Fitting a minibinder to a bacterial DNA methyltransferase

A tryptophan sits on a helix of this bacterial DNA methyltransferase, with an arginine and a histidine roughly a turn away on either side. A helical minibinder of 69 residues is modelled against this surface.

Target: MDQEKTIGFSELVRSAVKRIPRGRVATYGQIAKLAGNPRAARGVVWILHSSSGKHGLPWHRVINSRGVIALKPGTGLEEQVMRLVDEGVRVEPGGRVDLKKYQWAD

Starting binder: RENLFEEFEEFFDQLSDETQAIFMEAFMTAPDPEEFKRFLKQNAGKLGISEEQFRLLIKLWALFEELAE

Nothing here is measured in a lab: the structures and the verdict on each swap are computed. Every variant alters the binder and is compared with the incumbent, the best design so far.

1. What does glutamine in place of Arg1 do? Result: Predicted binding is unchanged, and the starting design stays. Neither side chain at this loose end of the binder keeps steady contact with the target.

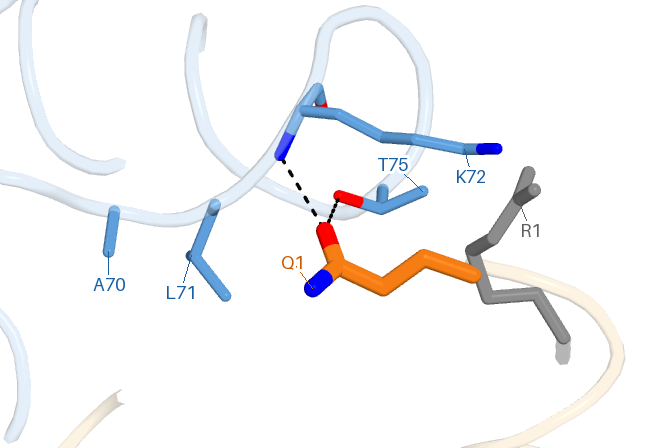
Glutamine (orange) replaces Arg1 (gray), with target residues Ala70, Leu71, Lys72 and Thr75 in blue. Only one of the repeated predictions is pictured each time, with dashes for its possible hydrogen bonds; a bond that most other predictions lack is treated as absent in the text.

2. What about threonine in place of Ala21 and tyrosine in place of Leu67? Result: The calculation has no preference, so neither is kept. Position 21 still only grazes target Thr6, and tyrosine covers the same target patch as leucine: Val45, Ala70 and Leu71. Binder Glu69 loses its salt bridge to target Arg66.

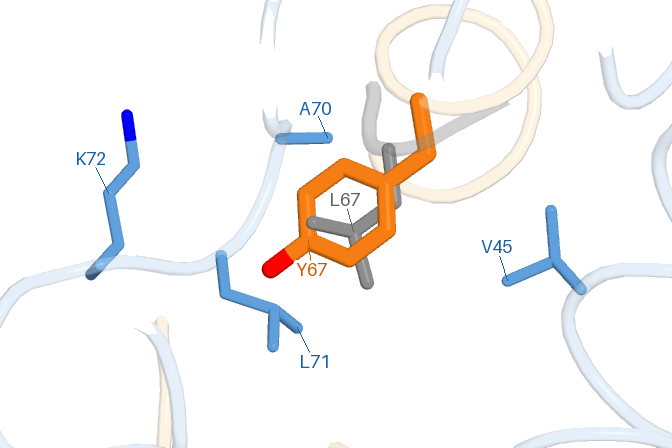
Tyrosine replaces Leu67 near target Val45, Ala70 and Leu71.

3. How does leucine in place of Phe12, in the first helix, fare? Result: Predicted affinity increases greatly, making this the incumbent. Leucine keeps the contact with target Trp46 and adds Ser50. Binder Phe8 now reaches target His49 and Ser50, and binder Asn3 meets target Thr75. The smaller side chain may let the helix settle closer.

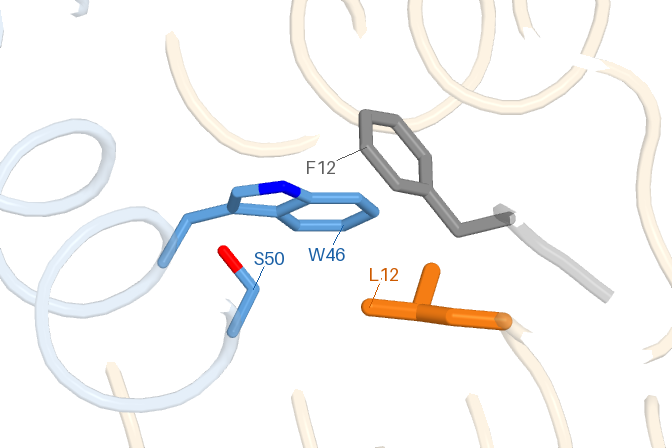
Leucine replaces Phe12 beside target Trp46 and Ser50.

4. And isoleucine in place of Ala21 with leucine in place of Met24, both in the second helix? Result: The modelled interface deteriorates sharply, and both are dropped. Ile21 gains target Gln3, but where methionine lay against target Phe9, Trp46 and Ile47, leucine merely brushes Trp46. The new contacts of binder Phe8 and Asn3 vanish too. Methionine's flexible reach may suit this hydrophobic surface, though neither swap is tested alone.

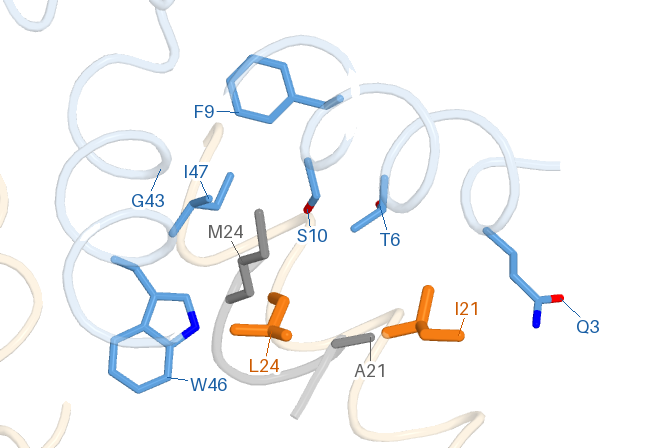
Leucine replaces Met24 and isoleucine replaces Ala21, with target Gln3, Phe9, Trp46 and Ile47 among the residues shown.

5. What comes of tyrosine in place of Trp61 and isoleucine in place of Leu67, in the fourth helix? Result: The pair is favored by the calculation and carried forward. Tyrosine still lies against target Arg42 and adds a hydrogen bond to it. Ile67 trades target Ala70 for Tyr28, keeping Val45 and Leu71. Either gain could offset the loss of Arg42 contacts from binder Phe64 and Glu65.

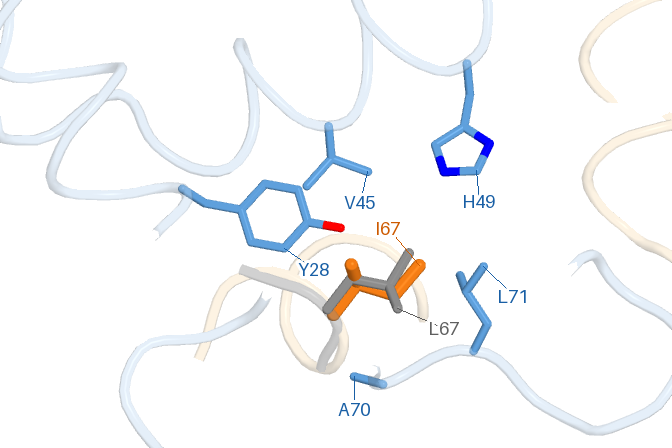
Isoleucine replaces Leu67 among target Tyr28, Val45, Ala70 and Leu71.

6. What happens with lysine in place of Glu18 and arginine in place of Glu25? Result: Predicted binding is weaker, so the incumbent stands. Position 18 lets go of target Gln3, and position 25 loses its faint touch on target Asp2 and Thr6. The binder shifts, and its Asn3, Phe5 and Phe8 shed contacts. Either charge reversal could be responsible.

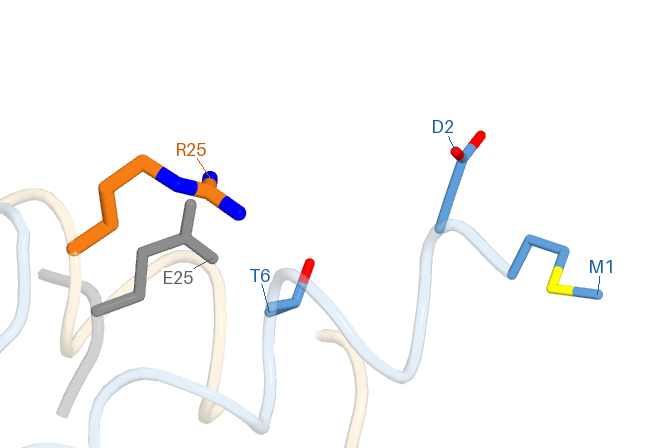
Arginine replaces Glu25 near target Met1, Asp2 and Thr6.

7. What about isoleucine in place of both Ala21 and Phe27? Result: The modelled interface improves, giving a new incumbent. Ile21 rests against target Gln3, Thr6 and Ile7, where alanine hardly reached. Ile27 keeps its backbone hydrogen bond to target Arg42 and now nestles against that residue as well as Trp46. The credit cannot be divided, but Ile21's return points to Leu24 as the likelier problem in variant 4.

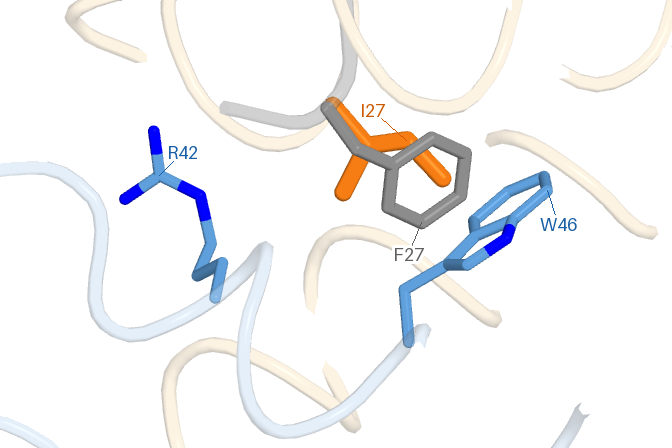
Isoleucine replaces Phe27 beside target Arg42 and Trp46.

8. Do tyrosine in place of Glu25 and aspartate in place of Glu69 matter? Result: Predicted affinity holds level, and neither is adopted. Tyrosine keeps target Met1 but loses the hydrogen bond to Thr6. The shorter aspartate stays bonded to target Ser65 while giving up the Arg66 salt bridge, suggesting these polar links are dispensable.

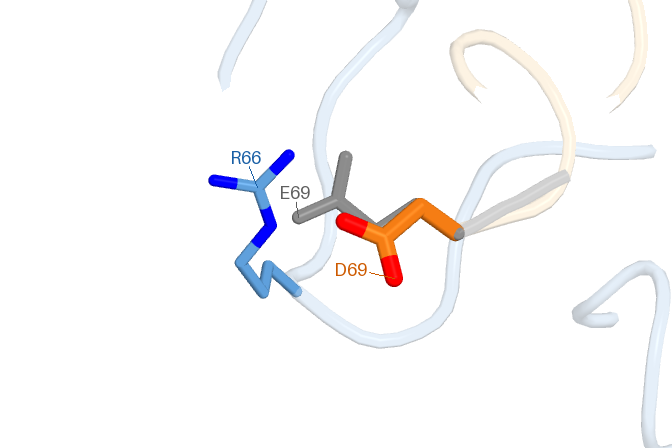
Aspartate replaces Glu69 near target Arg66.

9. How do serine in place of Phe5 and phenylalanine in place of Ile22 fare? Result: They are computed to be unfavorable and are discarded. Phe5 spanned target His49, Leu71 and Thr75, whereas serine only skims His49 and Thr75. Position 22 scarcely meets the target either way, so the missing ring at position 5 is the likelier cause.

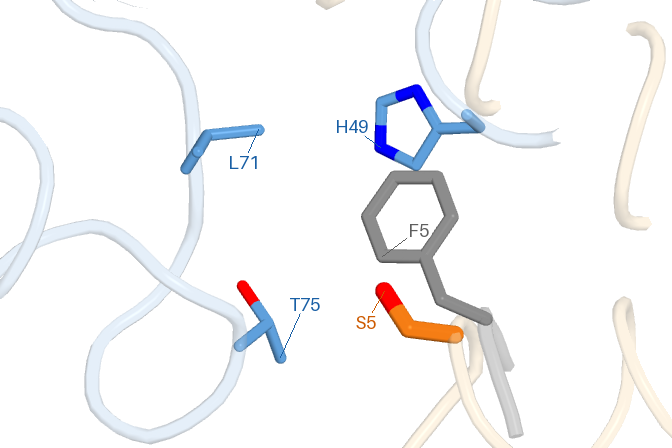
Serine replaces Phe5 near target His49, Leu71 and Thr75.

10. What does arginine in place of Glu25 do alone? Result: The calculation is indifferent, and glutamate stays. Arginine gives up the contact with target Met1 and the hydrogen bond to Thr6, at no evident cost. That casts suspicion on Lys18 in variant 6, although the incumbent has since changed.

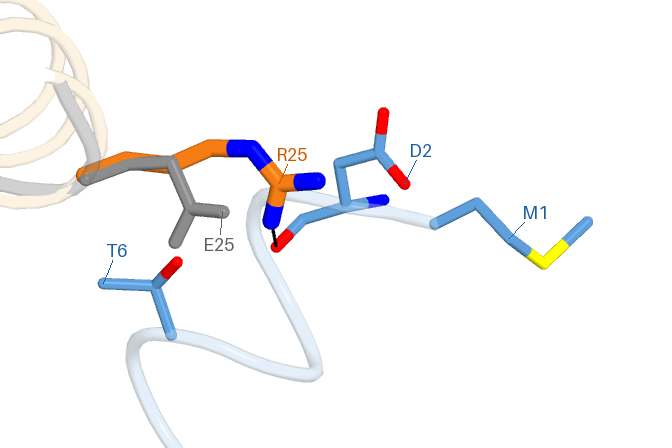
Arginine replaces Glu25 beside target Met1, Asp2 and Thr6.

11. And asparagine in place of Glu69, the binder's last residue? Result: Predicted binding is about the same, so the incumbent remains. The salt bridge to target Arg66 disappears, while hydrogen bonds involving backbone link asparagine to target Asn64, Ser65 and Arg66. Charge seems optional here.

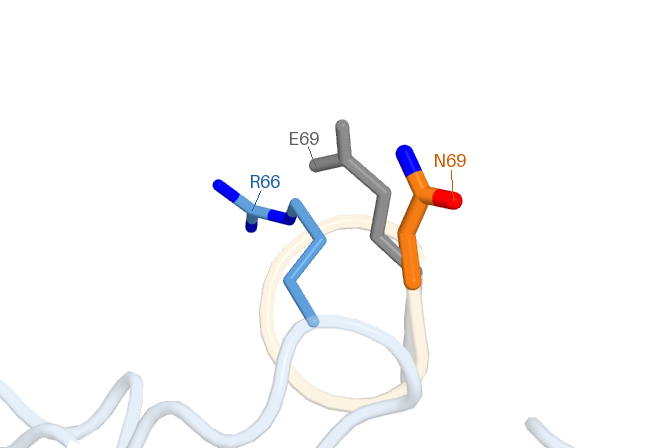
Asparagine replaces Glu69 near target Arg66.

12. What follows from isoleucine in place of Phe5 and phenylalanine in place of Ile27? Result: Predicted affinity decreases, and both are set aside. Ile5 holds target His49 but misses Leu71 and Thr75. The restored Phe27 keeps its backbone bond to target Arg42 but no longer lies against it. Either loss could contribute.

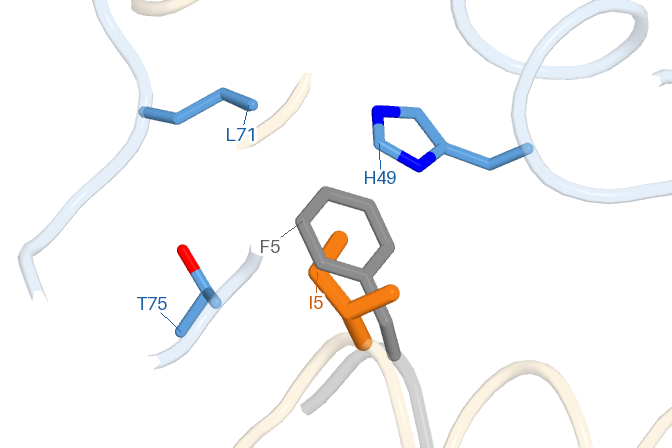
Isoleucine replaces Phe5 near target His49, Leu71 and Thr75.

13. What about leucine in place of Phe8 and aspartate in place of Glu25? Result: The pair is strongly disfavored by the calculation and rejected. Leucine retains target Trp46 and Ser50 but loses His49. Aspartate keeps the hydrogen bond to target Thr6 while losing Met1. Since position 25 tolerates other swaps, the loss of Phe8's broad ring probably matters more.

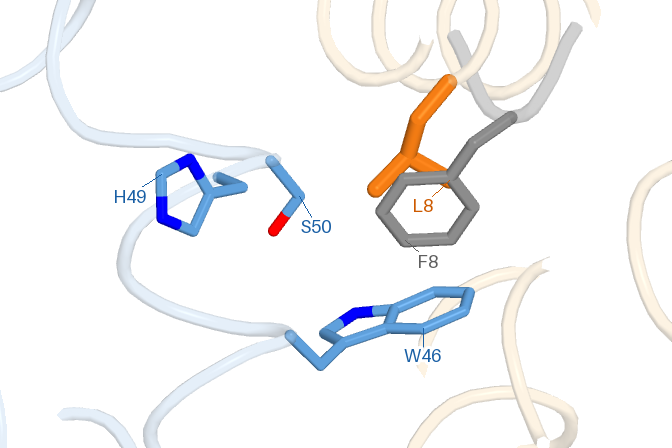
Leucine replaces Phe8 beside target Trp46, His49 and Ser50.

14. How does isoleucine in place of Met28 compare? Result: The modelled interface is no better or worse, and methionine stays. Both hydrophobic side chains fit against target Phe9, Ala40 and Gly43. Isoleucine adds a backbone hydrogen bond to target Arg42, while binder Phe5 slips off target Thr75.

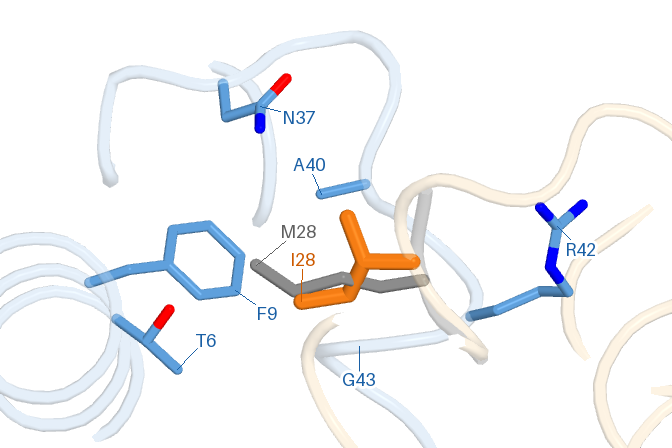
Isoleucine replaces Met28 among target Phe9, Ala40, Arg42 and Gly43.

15. What do threonine in place of Phe5 and methionine in place of Ile67 bring? Result: Predicted binding weakens, and neither is kept. Threonine makes only glancing contact with target His49 and Thr75. Methionine keeps target Val45 but exchanges Tyr28 and Leu71 for His49 and Ala70. Both positions thus abandon Leu71, a plausible source of the decline.

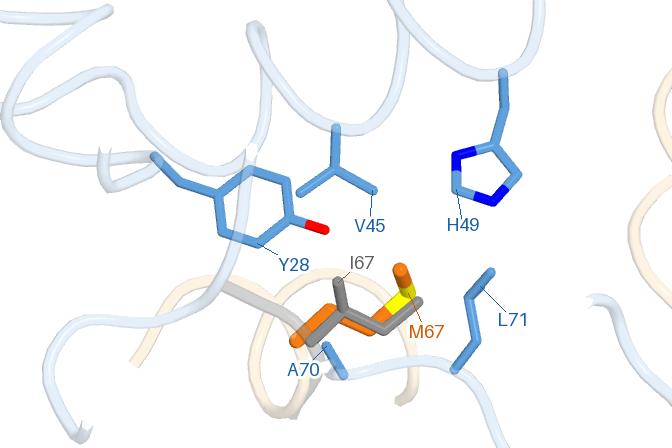
Methionine replaces Ile67 among target Tyr28, Val45, His49, Ala70 and Leu71.

16. What about lysine in place of Glu25 and alanine in place of Glu66? Result: Predicted affinity is essentially unchanged, leaving the incumbent in place. Lysine trades the hydrogen bond with target Thr6 for one to the backbone of Met1. Alanine forfeits a salt bridge to target Lys72, apparently with little consequence.

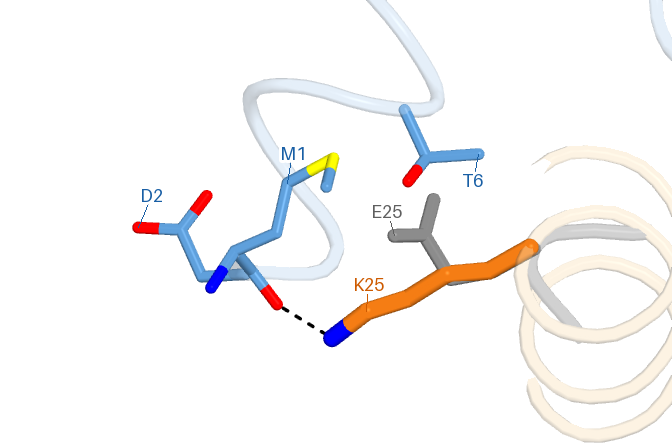
Lysine replaces Glu25 near target Met1, Asp2 and Thr6.

The overall best is variant 7, carrying Leu12, Ile21, Ile27, Tyr61 and Ile67. Its interface is confidently modelled, and its predicted binding is much stronger than the starting design's.

Final binder: RENLFEEFEEFLDQLSDETQIIFMEAIMTAPDPEEFKRFLKQNAGKLGISEEQFRLLIKLYALFEEIAE

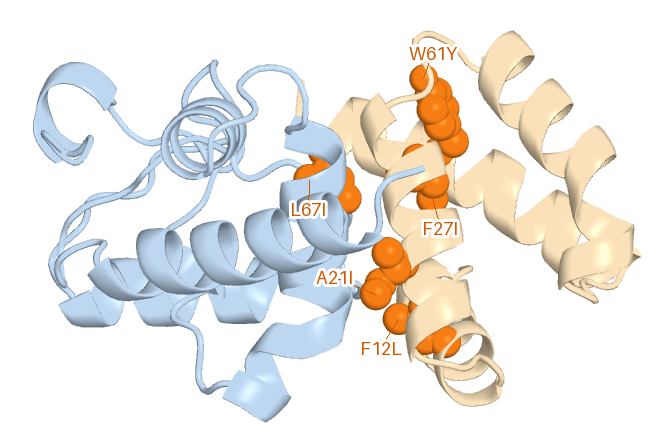
The final complex shows the target in pale blue and the binder in pale orange, with side chains changed from the start as orange spheres.

What does this target want? The predictions favor a close hydrophobic fit around its Trp46, supplied by binder Phe8, Leu12, Phe23, Met24, Ile27 and Phe64. Leucine over phenylalanine at position 12 is the clearest single lesson. Elsewhere the evidence comes from paired swaps: the predictions favor aromatic rings at 5 and 8 against target His49, and methionine at 24 reaching target Phe9 and Ile47. They also favor isoleucine at 21 against the target's first helix, tyrosine at 61 with isoleucine at 27 around target Arg42, and isoleucine at 67 against target Tyr28, Val45 and Leu71.

Binder position 28 accepts methionine or isoleucine, while 1, 25, 66 and 69 appear forgiving, and the peripheral salt bridges seem to add little. The predictions counsel against shrinking Phe5 or Phe8, putting leucine at 24 and, more tentatively, reversing the charge at 18.